The target is a DNA repair protein from Bacteroidota.

Target sequence: METLQIQNDLLNISEIKISYQPKFKASERPQISCSKQGYEIMKAYWNVDTIAFQEEFKILLLNRNNRLLGVYHVGTGGMSGVVVDAKLVFCAALKAAASSIMLFHNHPSGNLKPSTADIQITNRLVQIGKFMDMPILDHIIITPDDGYYSFADEGLI

Starting minibinder: DEEFEITLTPEEFFKWLLKLAKRMIRRIKKFFEKHGDTEAADRLKALVDELSGSDEFDYDKFYELLDIMDDVFDEAYAMIQKEKAKKKKQ

Co-folded model of the target and the binder:
Amino acid sequence: METLQIQNDLLNISEIKISYQPKFKASERPQISCSKQGYEIMKAYWNVDTIAFQEEFKILLLNRNNRLLGVYHVGTGGMSGVVVDAKLVFCAALKAAASSIMLFHNHPSGNLKPSTADIQITNRLVQIGKFMDMPILDHIIITPDDGYYSFADEGLI
Amino acid sequence: DEEFEITLTPEEFFKWLLKLAKRMIRRIKKFFEKHGDTEAADRLKALVDELSGSDEFDYDKFYELLDIMDDVFDEAYAMIQKEKAKKKKQ
């Protein structure tokens, strides 16, 4: 029993992945001033092969002038949805020297409405962001179809 | 064409986690001192000092750091909610 536990712990560590996929040159960094602009950037960036098949959670990392520093893939859901770890979000922000963060995740079903879990994780990340002086500016839900849900536009942030 | 790409090994992630933990603890320590509860801040600082004393990656320390950071976030969240409840009564 103890030997199996040790092997499982090693397998869990080997599966920890942090992906960071910034694709912008400094001279071409887009400036994001509203939810729609953030949506358009992230929807164009999102992997067309996965958006309809699995939940993924990604963030935009912004400087003090709201210019894009990078895009970071925080996690991919399994059969029971995506688990968002605040440590990954804020580690990526710290490494990028970000001043603020925008959150994104997809609903493969096409349903734009946030779940209770979406609201709970958003509230947690918003409070931690305020505490760390790395505010969460919005959380945007996207789908394979056109359109988005913005927590900020709907007054939940 | 310069692109900003990061692929973090577990050791590199541990380095950044430790930096994040230090920043969190400094801010939580200030918050505890403002509210008169320095014992929790001192415990958190002592824990980070212990972890900072190691220069070798250790899977047990890695999992311990993950757990400690979750506790720190939960404690900070609880104190924020307590502060909000206090202001609502006033």
């Amino acid at each position: 029993m103890e030997t199996l536990q040790i092997q499982n712990d090693l397998l869990n560590i080997s599966e920890i992945k942090i992906s960071y996929q910034p694709k912008f040159k400094a001279s071409e960094r887009p400036q994001i001033s509203c939810s729609k602009q953030g949506y358009e950037i992230m929807k164009a960036y999102w992997n067309v092969d996965t958006i309809a098949f699995q939940e993924e959670f990604k963030i935009l990392l912004l400087n003090r002038n709201n210019r894009l520093l990078g895009v970071y893939h925080v996690g991919t859901g399994g059969m029971s949805g995506v688990v968002v770890d605040a440590k990954l979000v804020f580690c990526a922000a710290l490494k990028a020297a970000a001043s603020s963060i925008m959150l994104f995740h997809n609903h493969p079903s096409g349903n734009l409405k946030p779940s209770t879990a979406d609201i709970q994780i958003t509230n947690r990340l918003v409070q931690i962001g305020k505490f760390m002086d790395m505010p969460i500016l919005d959380h945007i839900i996207i789908t394979p179809d056109d359109g988005y849900y913005s927590f900020a536009d709907e007054g939940l942030i | 064409d310069e692109e900003f790409e990061i692929t973090l090994t577990p050791e590199e992630f541990f380095k950044w986690l430790l930096k994040l933990a230090k920043r969190m603890i400094r801010r939580i320590k200030k918050f505890f001192e403002k509210h008169g509860d320095t014992e929790a801040a001192d415990r958190l600082k002592a824990l980070v000092d212990e972890l900072s004393g190691s220069d070798e990656f250790d899977y047990d320390k890695f999992y311990e750091l993950l757990d400690i950071m979750d506790d720190v976030f939960d404690e900070a969240y609880a104190m924020i909610q307590k502060e909000k409840a206090k202001k609502k009564k006033q």

All structures and effects on binding described here are computed predictions, not laboratory measurements.

## Trial 1: Leu20

Leu20→Ile alters a residue in the binder's first helix that rests against target Phe90, Cys91 and Leu94. The modelled interaction gets weaker. Ile20 keeps target Leu94 and reaches Met132 but loses Phe90 and Cys91, so branching nearer the backbone may fit this patch less well.

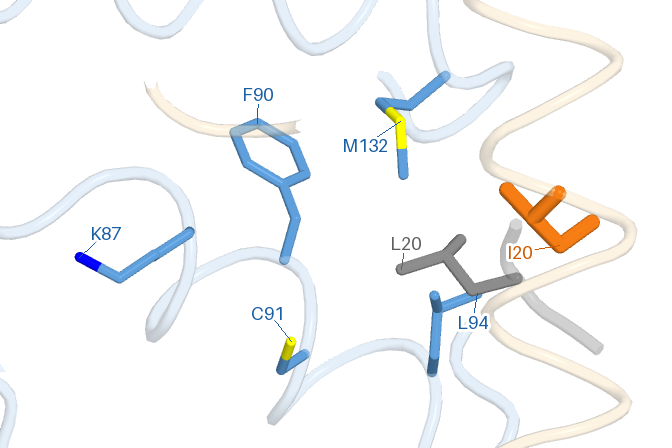
Leu20→Ile, with the old side chain gray, the new one orange, and target Lys87, Phe90, Cys91, Leu94 and Met132 blue. Each close-up shows one of several predicted models, with close polar atoms joined by dashes; the description keeps to bonds found in a majority of the models.

## Trial 2: Leu17 and Leu20

Leu20→Ile now comes with Leu17→Ile, one turn away, where leucine touches target Lys87 and Cys91. Predicted affinity decreases. Ile17 loses Cys91, while Ile20 keeps the original contacts and adds target Met132. Isoleucine's lower helix propensity could matter at either position.

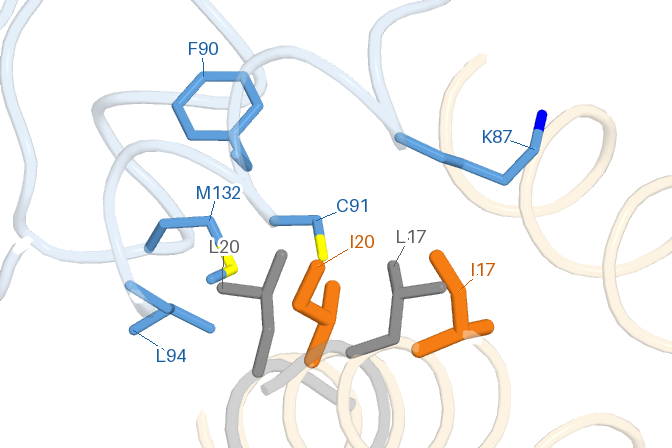
Leu17→Ile and Leu20→Ile beside target Lys87, Phe90, Cys91 and Leu94.

## Trial 3: Phe4, Leu20 and Ala76

Phe4→Val and Ala76→Phe accompany Leu20→Ile. Phe4, in the binder's N-terminal loop, lies against target Tyr20, and Ala76, in helix 3, meets target Phe131. The variant underperforms in silico.

Val4 makes a backbone hydrogen bond with target Tyr20 and touches Pro22. Phe76 spreads over target Gln127, Ile128 and Phe131, but helix 1 loses contacts around Phe131 and Met132. Crowding is plausible, though Leu20→Ile is already unfavorable alone.

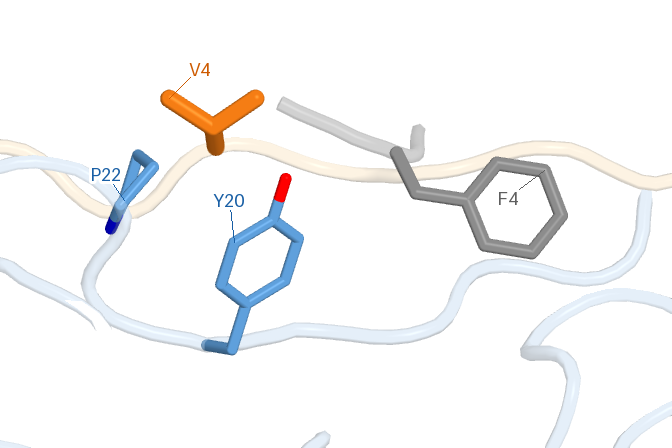
Phe4→Val near target Tyr20 and Pro22, with the old binder laid onto the new pose.

## Trial 4: Phe13

Phe13→Leu trims a helix 1 side chain that contacts target Ile16, Leu88 and Cys91. This is predicted to strengthen binding, and the variant becomes the parent sequence. Leu13 retains Ile16 and Leu88, and binder Leu8 now reaches Ile16 too. The smaller hydrophobe may let its neighbors settle closer.

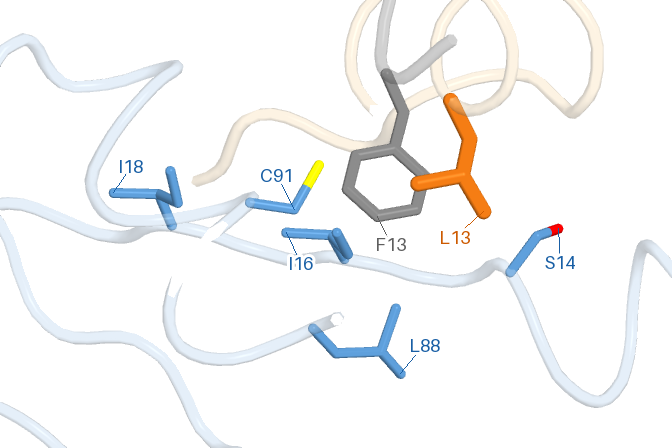
Phe13→Leu among target Ile16, Ile18, Leu88 and Cys91.

## Trial 5: Pro10, Leu20 and Tyr63

The substitutions are Pro10→Phe, Leu20→Lys and Tyr63→Phe. In helix 1, Pro10 grazes target Ser14 and Leu20 sits against target Lys87, Phe90, Cys91 and Met132. In helix 3, Tyr63 hydrogen-bonds to the backbone of target Leu10.

Predicted affinity decreases sharply, and the binder cannot be placed reliably. Burying a charge at position 20 is a likely cause, but none of these changes is tested alone.

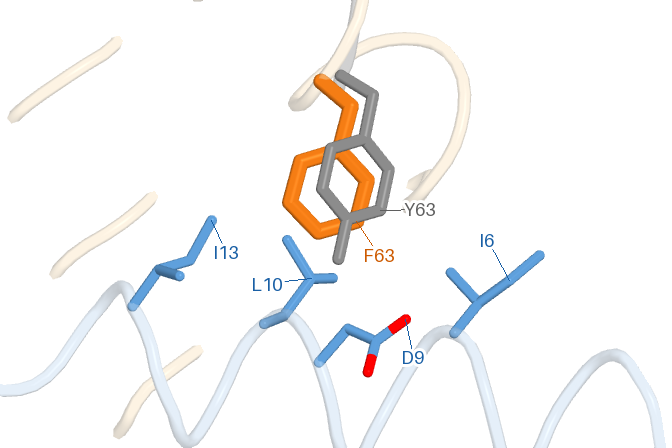
Tyr63→Phe near target Ile6, Asp9, Leu10 and Ile13, with the variant laid onto the earlier pose.

## Trial 6: Glu3, Phe4 and Leu17

Glu3→Asp and Phe4→Val change loop residues that only brush the target around Tyr20, while Leu17→Ile changes a contact with target Cys91. The result is a poorer predicted binder. Val4 gains a backbone hydrogen bond to Tyr20, Asp3 stays peripheral and Ile17 keeps Cys91, so the contacts do not explain the decline.

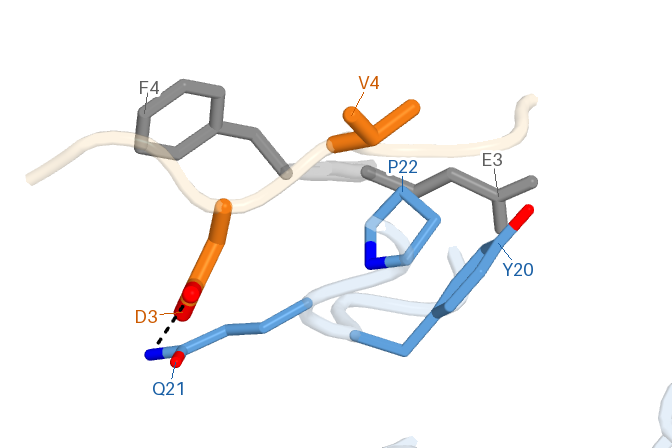
Glu3→Asp and Phe4→Val beside target Tyr20, Gln21 and Pro22.

## Trial 7: Met69

Met69→Gln replaces a helix 3 residue lying against target Lys87. The modelled interaction gets much weaker, leaving no trustworthy pose. A polar amide may be costly to bury against the hydrocarbon part of that lysine.

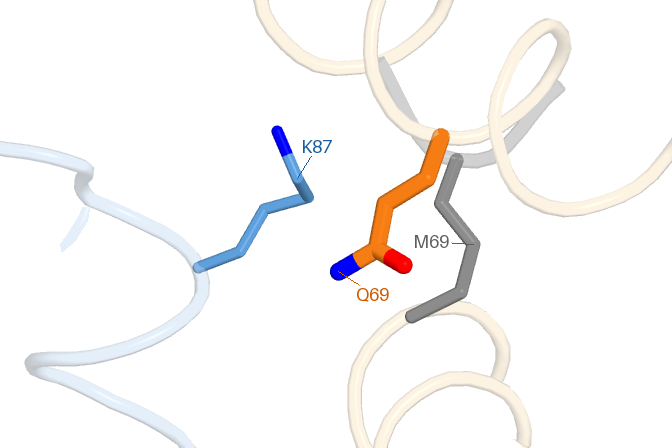
Met69→Gln next to target Lys87.

## Trial 8: Phe62

Phe62→His affects a helix 3 residue with no consistent target contact. It is predicted to weaken binding. His62 does reach target Ile13, but binder Arg27 and Tyr63 lose packing against target Phe131 and Leu10, respectively. The more polar ring might disturb the binder's own core.

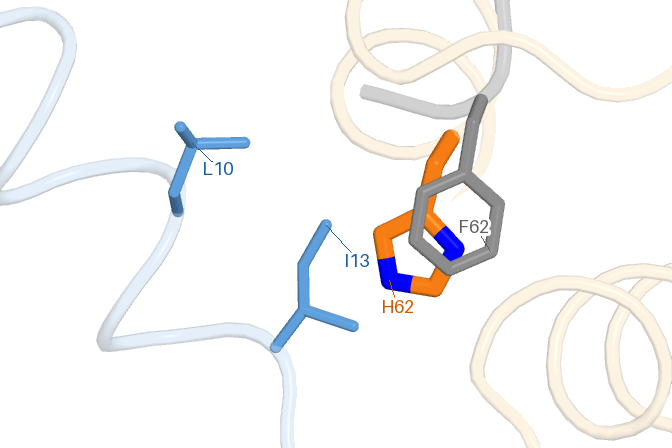
Phe62→His near target Leu10 and Ile13.

## Trial 9: Glu3 and Leu8

Glu3→Tyr and Leu8→Phe both lie in the N-terminal loop. Glu3 skims target Ser19 and Tyr20, while Leu8 touches target Ile16 and shares a backbone hydrogen bond with it. Predicted affinity increases, and both substitutions enter the parent sequence.

Tyr3 meets target Phe24, Pro30 and Leu68, and Phe8 moves onto target Tyr72, Cys91, Ala92 and Lys95. The rings appear to anchor the loop on a different, largely nonpolar surface, although this trial cannot divide the credit.

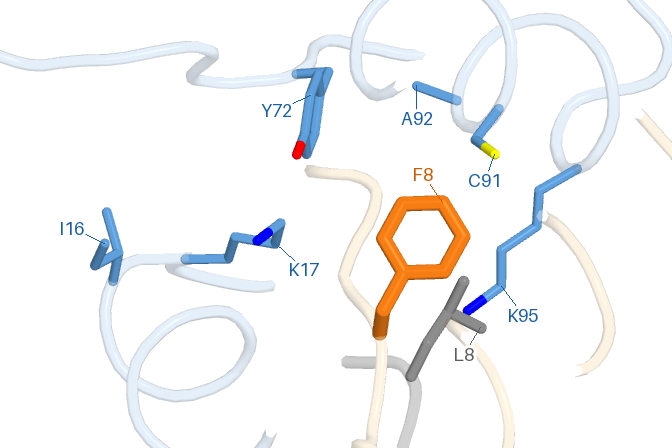
Leu8→Phe with target Ile16, Tyr72, Cys91, Ala92 and Lys95.

## Trial 10: Phe4 and Phe73

Phe4→Leu is paired with Phe73→Met. Phe4 now contacts target Tyr20, Gln21, Pro22 and Gly70, with a backbone hydrogen bond to Val71. Phe73, in helix 3, covers target Ala86, Lys87, Ile128, Phe131 and Met132. The pair underperforms in silico.

The pose shifts, Met73 keeps only Lys87 and Ile128, and binder residues 4 and 6 lose their backbone bonds to Val71. That loosening of the loop may explain the result.

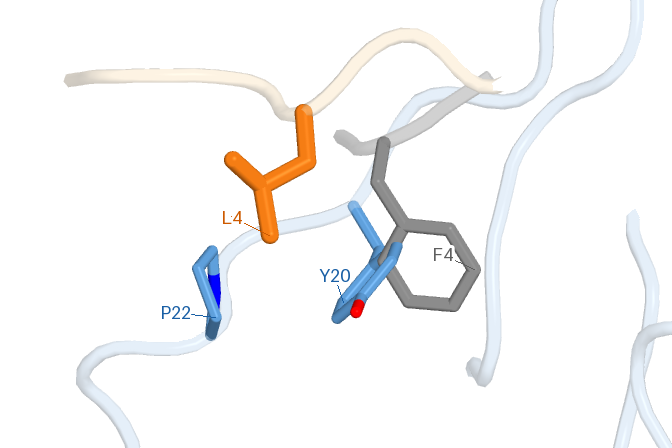
Phe4→Leu near target Tyr20 and Pro22, with the old binder laid onto the new pose.

## Trial 11: Phe31, Phe32 and Tyr59

Phe31→Ala and Phe32→Ser replace helix 1 rings touching target Phe131. Tyr59→Leu replaces a helix 3 residue that contacts target Thr3 and Ile6 and hydrogen-bonds to Gln7. Predicted affinity is essentially unchanged, and the parent sequence stays. Nearly all those contacts disappear, suggesting that they contribute little.

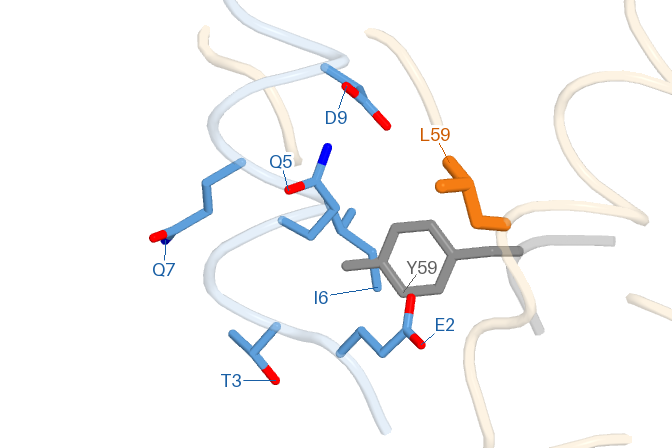
Tyr59→Leu beside target Thr3, Ile6 and Gln7.

## Trial 12: Phe57, Tyr59 and Asp74

This trial combines Phe57→Tyr, Tyr59→His and Asp74→Asn. Loop residue Phe57 grazes target Ile6 and Leu10, Tyr59 holds the contacts just described, and Asp74 in helix 3 forms a salt bridge with target Arg124. The modelled interaction gets weaker.

Neither Tyr57 nor His59 holds a lasting contact, and Asn74 offers Arg124 only a neutral hydrogen bond. Since Tyr59 seems dispensable, the lost charge pair is a reasonable suspect.

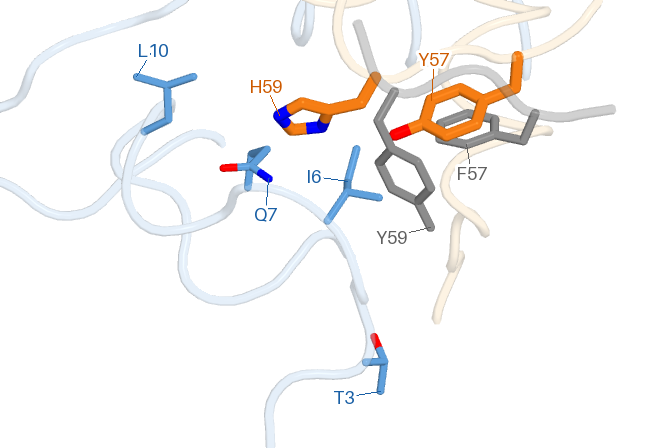
Phe57→Tyr and Tyr59→His near target Thr3, Ile6, Gln7 and Leu10.

## Trial 13: Glu2

Glu2→Asp shortens a loop residue that scarcely reaches target Phe24. The variant performs about the same in silico and is not kept. Asp2 is equally peripheral and carries the same charge, which probably explains the indifference.

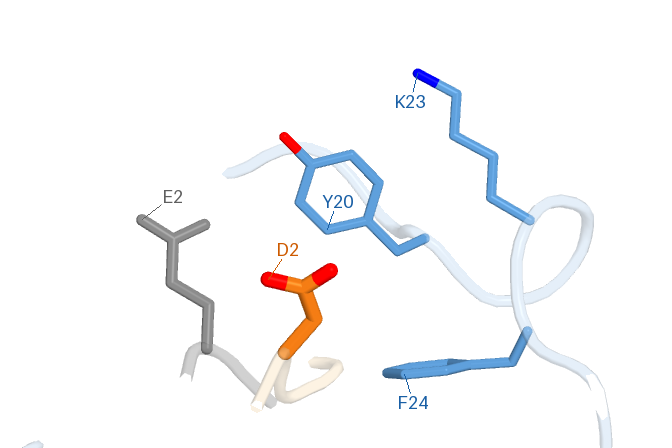
Glu2→Asp near target Tyr20, Lys23 and Phe24.

## Trial 14: Glu5, Met69 and Phe73

Glu5→Phe, Met69→Ala and Phe73→Met arrive together. Loop residue Glu5 hydrogen-bonds to target Tyr45, Met69 leans on target Lys87, and Phe73 spans target Ala86, Lys87, Ile128, Phe131 and Met132. The combination outperforms in silico and becomes the parent sequence.

In a shifted pose, Phe5 lies on target Gln21 and Pro22, Ala69 hardly reaches Lys87, and Met73 keeps Ala86, Lys87 and Ile128. New loop packing may combine with a closer fit of the slimmer helix, but no substitution is isolated. Tolerance of alanine here suggests that glutamine's problem at position 69 is its polarity.

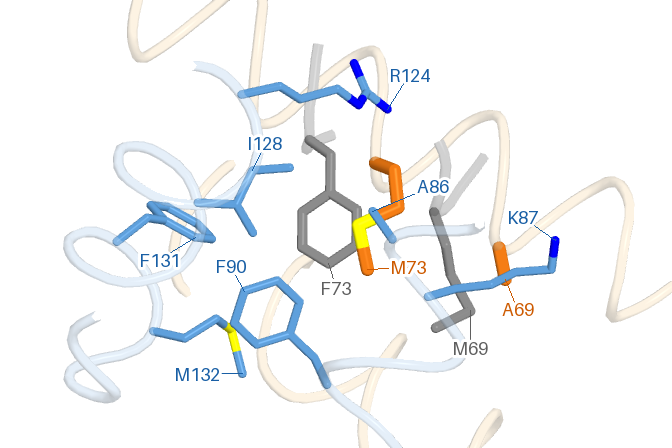
Met69→Ala and Phe73→Met facing target Ala86, Lys87, Ile128 and Phe131.

## Trial 15: Glu2 and Phe8

Glu2→Met changes a loop residue with no stable target partner, and Phe8→Leu changes the ring against target Tyr72, Cys91, Ala92 and Lys95. This is a far poorer predicted binder. Met2 only brushes target Phe24, Leu8 loses Lys95, and binder Met24 and Met79 leave target Phe131. Together with trial 9, this points to the ring at position 8, without isolating it.

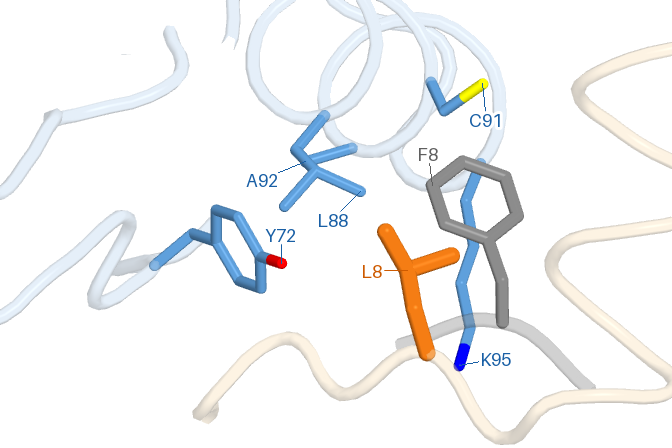
Phe8→Leu among target Tyr72, Leu88, Cys91, Ala92 and Lys95.

## What the predictions favor

The best design comes from trial 14 and is a far better predicted binder than the start. It carries Glu3→Tyr, Glu5→Phe, Leu8→Phe, Phe13→Leu, Met69→Ala and Phe73→Met.

Final sequence: DEYFFITFTPEELFKWLLKLAKRMIRRIKKFFEKHGDTEAADRLKALVDELSGSDEFDYDKFYELLDIADDVMDEAYAMIQKEKAKKKKQ

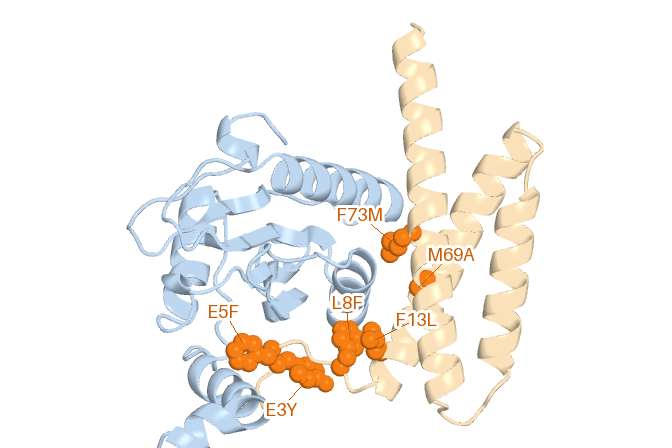
The final complex, with the target pale blue, the binder pale orange and the substituted side chains as orange spheres.

The predictions favor an aromatic N-terminal loop on the binder. Phe4 and Ile6 pair with the backbone of target Val71, Phe5 covers target Pro22, and Phe8 sits by target Tyr72 and Lys95.

In helix 1, they favor leucines at 13, 17 and 20 around target Cys91, alongside Trp16, which is never varied. In helix 3, they favor nonpolar side chains at 69 and 73 near target Lys87, and probably an acid at 74 for target Arg124. Binder positions 2, 31, 32 and 59 appear more forgiving.

The modelled results argue against isoleucine at 20, glutamine at 69 and histidine at 62. Less directly, they also discourage isoleucine at 17, lysine at 20 and removing the rings at 4 or 8.